The target is a DUF4296 domain-containing protein from Fluviicola.

Target sequence: MKIILFIALLVLTQSCHDGLEGLQKPDNLIPKTEMIDLMTDIYILEAHISNTYTTVNRYYKVMNASGRAYLKSKNITEKQYEDSYIYYNGTKEEFKFIIDKVQENLQKKSIEMQKKS

Starting nanobody, numbered sequentially along the chain: EVQLVESGGGLVQPGGSLRLSCAASGFTSLFNMESWVRQAPGKGLEWVATIIEDTDFIDYVDSVKGRFTISRDNAKKSLYLQMNSLRAEDTAVYYCAKIEIVSGIREYRGQGTLVTVSS

Predicted structure:
Amino acid sequence: MKIILFIALLVLTQSCHDGLEGLQKPDNLIPKTEMIDLMTDIYILEAHISNTYTTVNRYYKVMNASGRAYLKSKNITEKQYEDSYIYYNGTKEEFKFIIDKVQENLQKKSIEMQKKS
Amino acid sequence: EVQLVESGGGLVQPGGSLRLSCAASGFTSLFNMESWVRQAPGKGLEWVATIIEDTDFIDYVDSVKGRFTISRDNAKKSLYLQMNSLRAEDTAVYYCAKIEIVSGIREYRGQGTLVTVSS
């Protein structure tokens, strides 16, 4: 079980829908490169919130509200993000590619912050 | 250039009220997460309240619930903290803070405004 808490609030399992192991593309699939950017930003946001709001209940409330506000700021609905996440998570090779790129982005941003300090 | 400027602090008796203001400029992100944090003498920073624009989300640390109200005026780009029923333990330097996500998370905090609650 891989739970990023905001992602966990949106999607916990691969078995929730009528398509089960069938990988049906959602109507408004987020393009892979955009999905990588969104997930990068959400991981950074989650890390900040986790460090700032130390009780589990408050963490969940702030993360849920922050994640919704972030997606809205990108003109992305919660359903669109959830459906895209389920699709990409259902294909092992695609999910690994996306996660590897997200990790690469996080390392790059960490180096940039060190140089500014 | 991003700037946050707090004002409205001062000396007030227990049970009194103050209204803090925080003027923000230079922000371009549509994501607005703003907070008040405070630092009592000899203590670390304590989170006080958060407001998240466009979600109607507002939350407070338990010790100030019912006494403090966070609000925002978007036209003035200002954050407020209405503090009622002030107590000695509310004495602190109060900072406004803002989170922006552009090319990474950036947290901004102003210079602070001192609130002293004393007889």

Every structure and every effect on binding described here is computed rather than measured.

The first candidate makes the change Ile52Tyr in the binder's CDR2, where isoleucine rests against Ala65 and Ser66 on a target helix. It is predicted to impair binding severely. No reliable pose emerges, so the new contacts are unknown, but a tyrosine ring may need more room than this close approach to the helix allows.

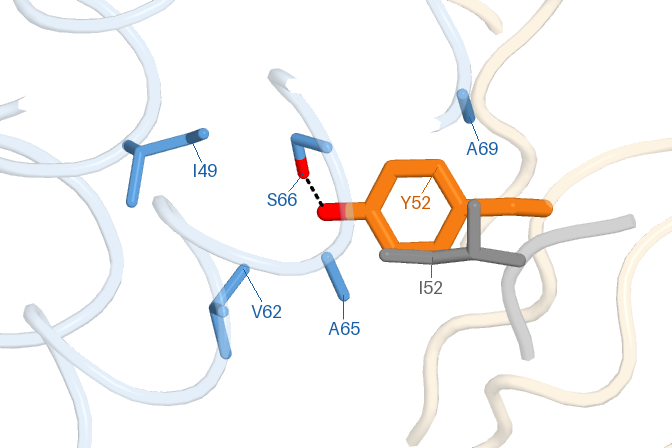
Ile52Tyr, with the old side chain in gray, the new one in orange, and target residues including Ala65 and Ser66 in blue. Only one of the repeated predictions is pictured each time, with dashes for its possible hydrogen bonds; the description keeps to bonds found in a majority of the models.

In CDR3, Ile99Val shortens a side chain that lies against the target's His48. Predicted binding is essentially unchanged, and Ile99 stays. Valine makes no consistent contact with the target, which suggests that touching His48 from this position matters little.

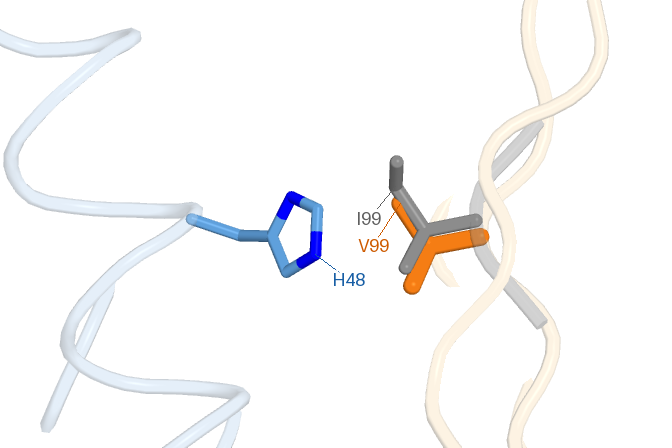
Ile99Val beside the target's His48.

Ile101Leu reshapes a CDR3 residue that contacts the target's Asp41, Leu45 and Tyr70. Binding is predicted to stay about the same, so the change is not kept. Leucine retains Leu45 and Tyr70 but loses Asp41, and the remaining hydrophobic packing appears sufficient.

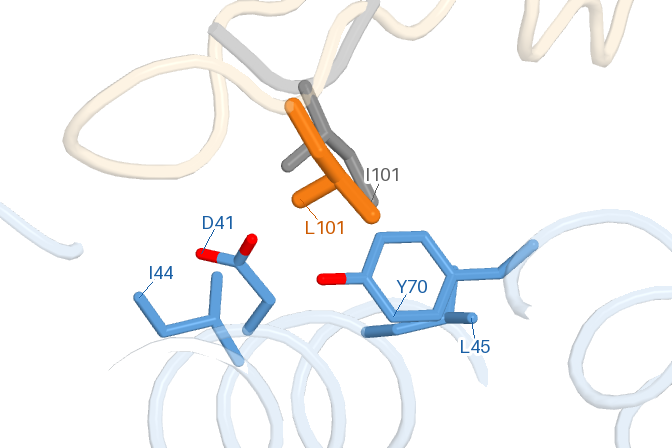
Ile101Leu with the target's Asp41, Ile44, Leu45 and Tyr70.

Ile101Val trims the same isoleucine where it meets the target's Asp41, Leu45 and Tyr70. The prediction shows no real difference, and the starting design remains the best so far. Valine keeps Asp41 and Tyr70 while giving up Leu45. The position seems tolerant of different aliphatic shapes, each of which still reaches Tyr70.

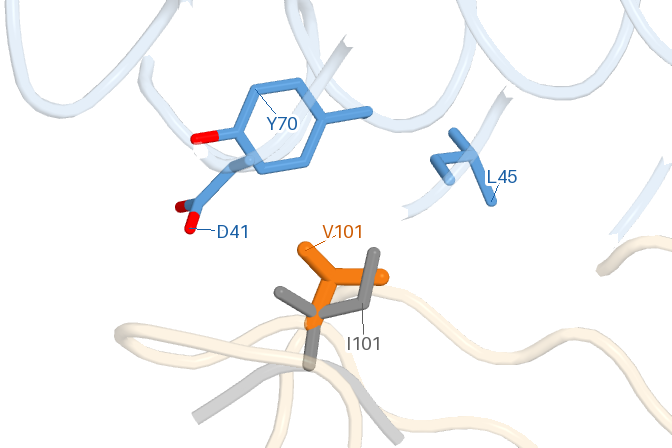
Ile101Val with the target's Asp41, Leu45 and Tyr70.

The next candidate, Phe57Ser, replaces a CDR2 ring that lies across the target's Lys61, Val62 and Ala65. This is predicted to impair binding greatly. The binder cannot be placed with confidence, plausibly because a small polar serine cannot cover the nonpolar patch formed by valine, alanine and the lysine's carbon chain.

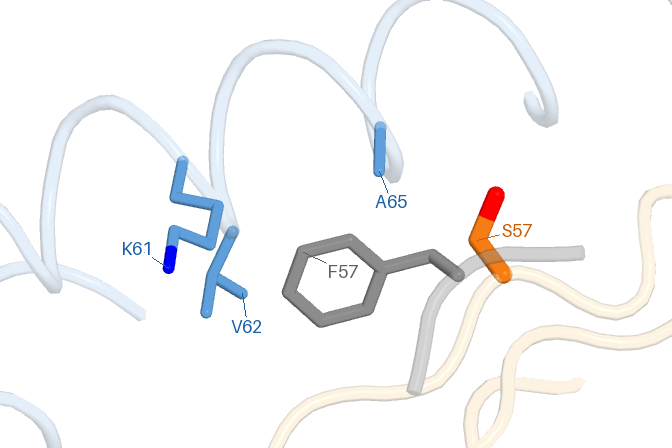
Phe57Ser facing the target's Lys61, Val62 and Ala65.

Ile52Phe returns to the CDR2 isoleucine that touches the target's Ala65 and Ser66. A large loss of binding is predicted, with no dependable model of the complex. Phenylalanine lacks tyrosine's hydroxyl yet also fares badly, which points to the bulky ring as their shared problem.

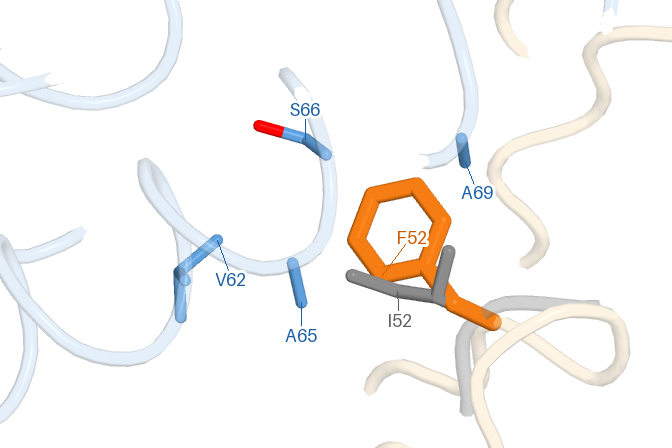
Ile52Phe near the target's Val62, Ala65, Ser66 and Ala69.

Gly104Trp adds a side chain to a CDR3 glycine that only grazes the target's Ile44 and Lys109. It is predicted to impair binding sharply, and the pose is uncertain. Tryptophan may not fit, or the loop may need a backbone shape that glycine adopts most easily.

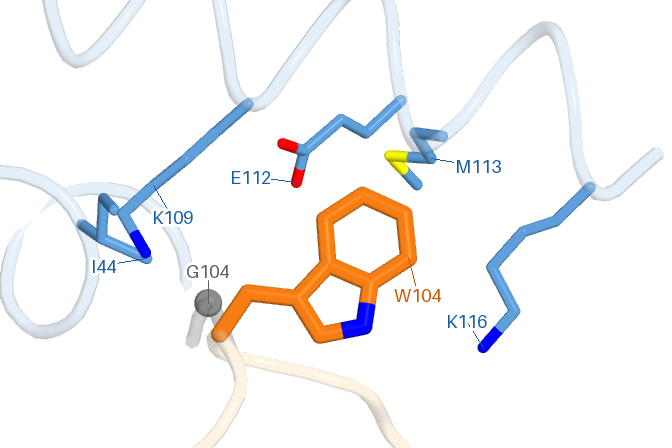
Gly104Trp among target residues including Ile44, Lys109 and Met113.

Next door, Ile105Leu alters a CDR3 residue that leans on the target's Ile44 and His48. This candidate is predicted to improve binding and becomes the best design so far. In its model, leucine contacts the target's Ile44 and Leu45. Elsewhere, the binder's Thr50 gains packing against the target's Tyr53, while the binder's Asp59 loses its salt bridge to the target's Lys61. Branching farther from the backbone may let leucine fit this hydrophobic stretch of helix better.

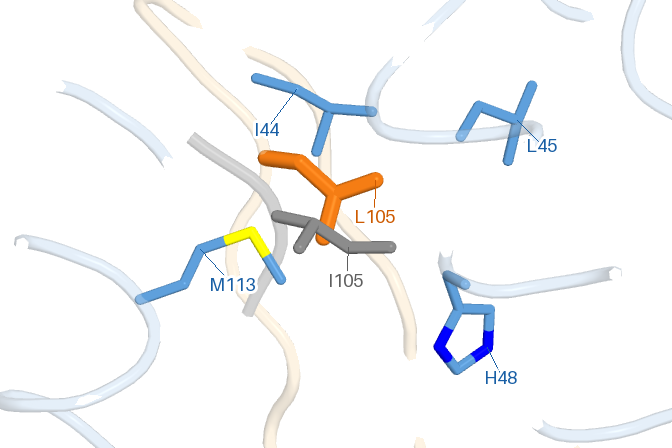
Ile105Leu with the target's Ile44, Leu45, His48 and Met113.

With Leu105 carried forward, Phe57Trp enlarges the CDR2 ring that covers the target's Lys61, Val62 and Ala65. Predicted binding falls steeply, and no trustworthy pose is found. Taken with the serine result, this suggests a site that needs a nonpolar group of about phenylalanine's size and shape.

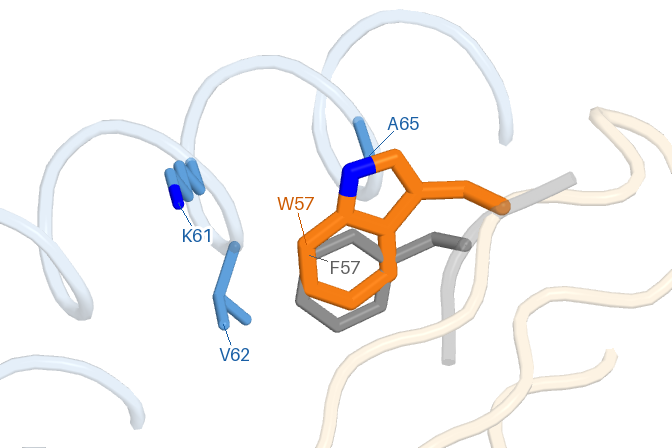
Phe57Trp facing the target's Lys61, Val62 and Ala65.

In CDR1, Phe31Met exchanges a ring nestled among the target's Leu45, Ser66, Ala69 and Tyr70 for a flexible chain. The change is predicted to impair binding heavily, and methionine's contacts cannot be assigned. Both residues are hydrophobic, so the ring's broad, rigid shape is probably what counts.

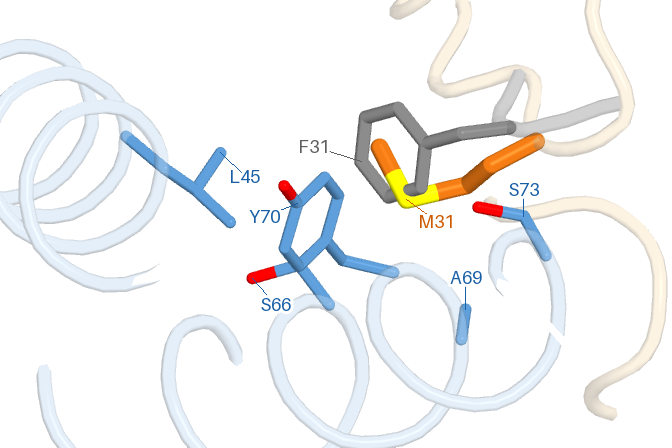
Phe31Met among target residues including Leu45, Ser66, Ala69 and Tyr70.

Asp54Glu lengthens an acidic CDR2 residue that, in the best design so far, only brushes the target's Lys72. It is predicted to improve binding, and Glu54 is kept alongside Leu105. Glutamate rests against the target's Ala69 and makes a backbone hydrogen bond with Lys72. The binder's Thr55 gains a hydrogen bond to the backbone of the target's Ala65 and contact with its Arg68, while the binder's Met33 picks up the target's Ile49. Since the charge is unchanged, better seating of the loop is a likely explanation.

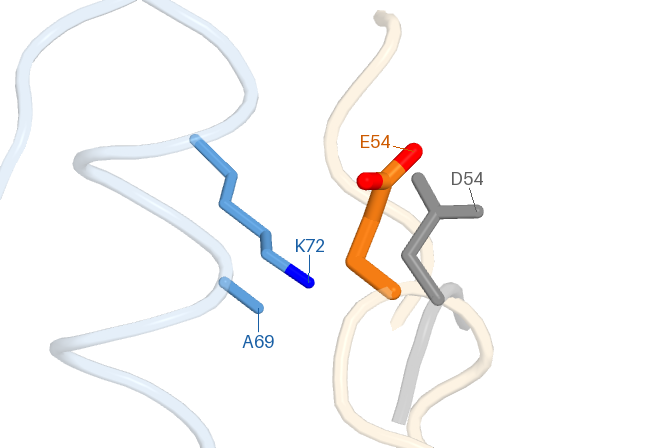
Asp54Glu beside the target's Ala69 and Lys72.

Ser35Phe puts a ring on a CDR1 position that has only marginal contact with the target's Tyr53. Binding is predicted to be much weaker. Phenylalanine reaches the target's His48, but the binder's Leu105, which by now also touches that histidine, loses it. The binder's Ile101 also parts from the target's Leu45, and the hydrogen bond from the binder's Thr55 disappears. The ring appears to win its contact by displacing other parts of the interface.

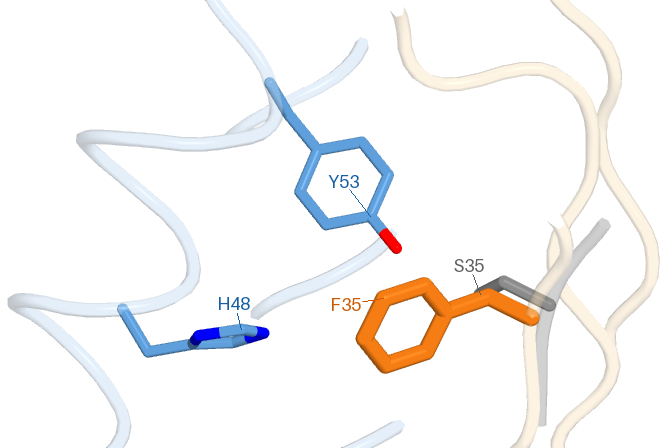
Ser35Phe with the target's His48 and Tyr53.

Gly104Gln places a polar side chain on the CDR3 glycine, which now just skims the target's Lys109. This is predicted to impair binding severely, leaving no convincing pose. Glutamine and tryptophan differ widely in chemistry, so the common cause may be the loss of glycine's small size or backbone freedom.

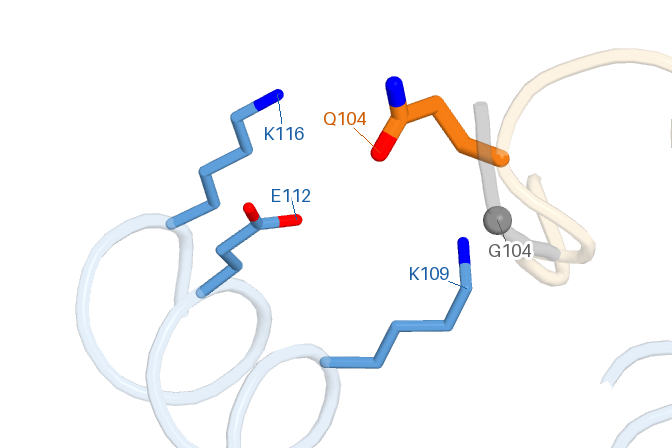
Gly104Gln near the target's Lys109, Glu112 and Lys116.

Ile99Ser makes the CDR3 residue beside the target's His48 small and polar. The predicted loss of binding is large, and the complex cannot be modelled reliably. Because valine was tolerated without a steady target contact, losing His48 does not explain this. A branched hydrophobic side chain may instead be needed to support the binder's own loop.

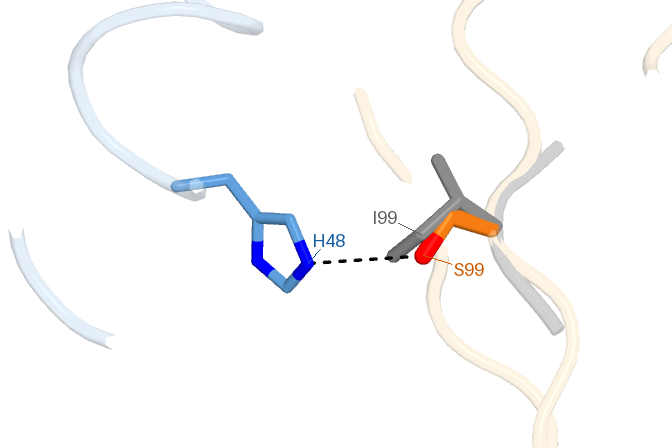
Ile99Ser beside the target's His48.

Thr55Val swaps a hydroxyl for a methyl group in CDR2, where threonine hydrogen-bonds to the backbone of the target's Ala65 and touches its Arg68 and Ala69. The change is predicted to improve binding and joins Glu54 and Leu105 in the best design so far. Valine sits against Ala65, Arg68 and Ala69, while the binder's Glu54 loses its contact with Ala69. Nonpolar packing may be worth more here than a hydrogen bond to a helical backbone that already has partners within the helix.

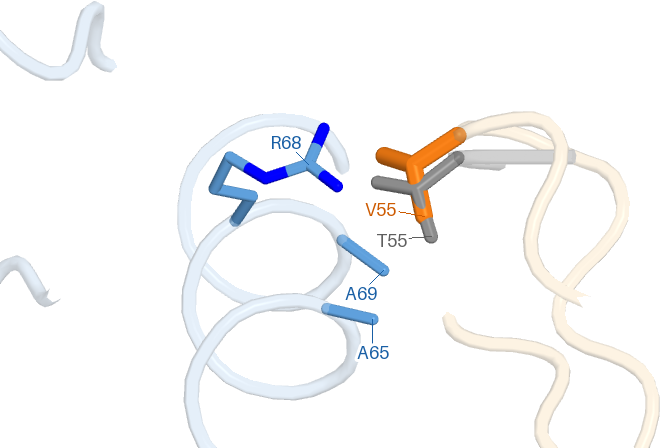
Thr55Val with the target's Ala65, Arg68 and Ala69.

Val55Trp puts a large aromatic group where that valine meets the target's Ala65, Arg68 and Ala69. It is predicted to impair binding greatly, so Val55 stays. No firm pose is available to inspect, but a space that accepts threonine and valine is probably too tight for tryptophan.

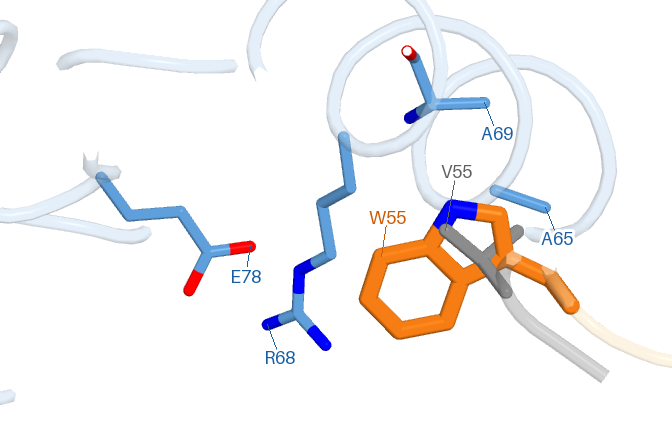
Val55Trp with the target's Ala65, Arg68, Ala69 and Glu78.

The best design overall combines Asp54Glu, Thr55Val and Ile105Leu. It is predicted to bind far better than the starting nanobody, and its modelled interface is moderately confident.

Final sequence: EVQLVESGGGLVQPGGSLRLSCAASGFTSLFNMESWVRQAPGKGLEWVATIIEEVDFIDYVDSVKGRFTISRDNAKKSLYLQMNSLRAEDTAVYYCAKIEIVSGLREYRGQGTLVTVSS

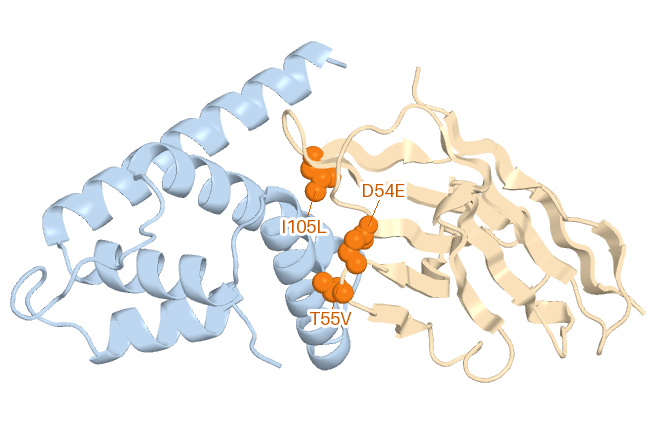
The whole final complex, with the target in pale blue, the binder in pale orange, and side chains that differ from the start as orange spheres.

The predictions favor a binder that lays closely fitted hydrophobic side chains along the target's helices. Against the target's stretch from Lys61 to Tyr70, they favor phenylalanine at binder positions 31 and 57, isoleucine at 52 and valine at 55, with glutamate at 54 beside the target's Lys72. Against the target's Ile44, Leu45 and His48, they favor leucine at binder position 105, supported by branched aliphatic residues at 99 and 101, where the exact shape matters less.

Around this core, the final model has the binder's Met33, Trp47 and Thr50 against the target's Tyr53. The binder's Asp59 and Asp62 form salt bridges with the target's Arg58, and Asp59 again pairs with the target's Lys61. No candidate varies these binder positions, so their importance is inferred from contacts alone.

The predictions argue against large rings at binder positions 35, 52 and 55, replacing Gly104, putting a small polar residue at 57 or 99, enlarging Phe57, and trading Phe31 for a flexible chain. What they favor is modest adjustment of length, branching and polarity at residues already in contact with the target.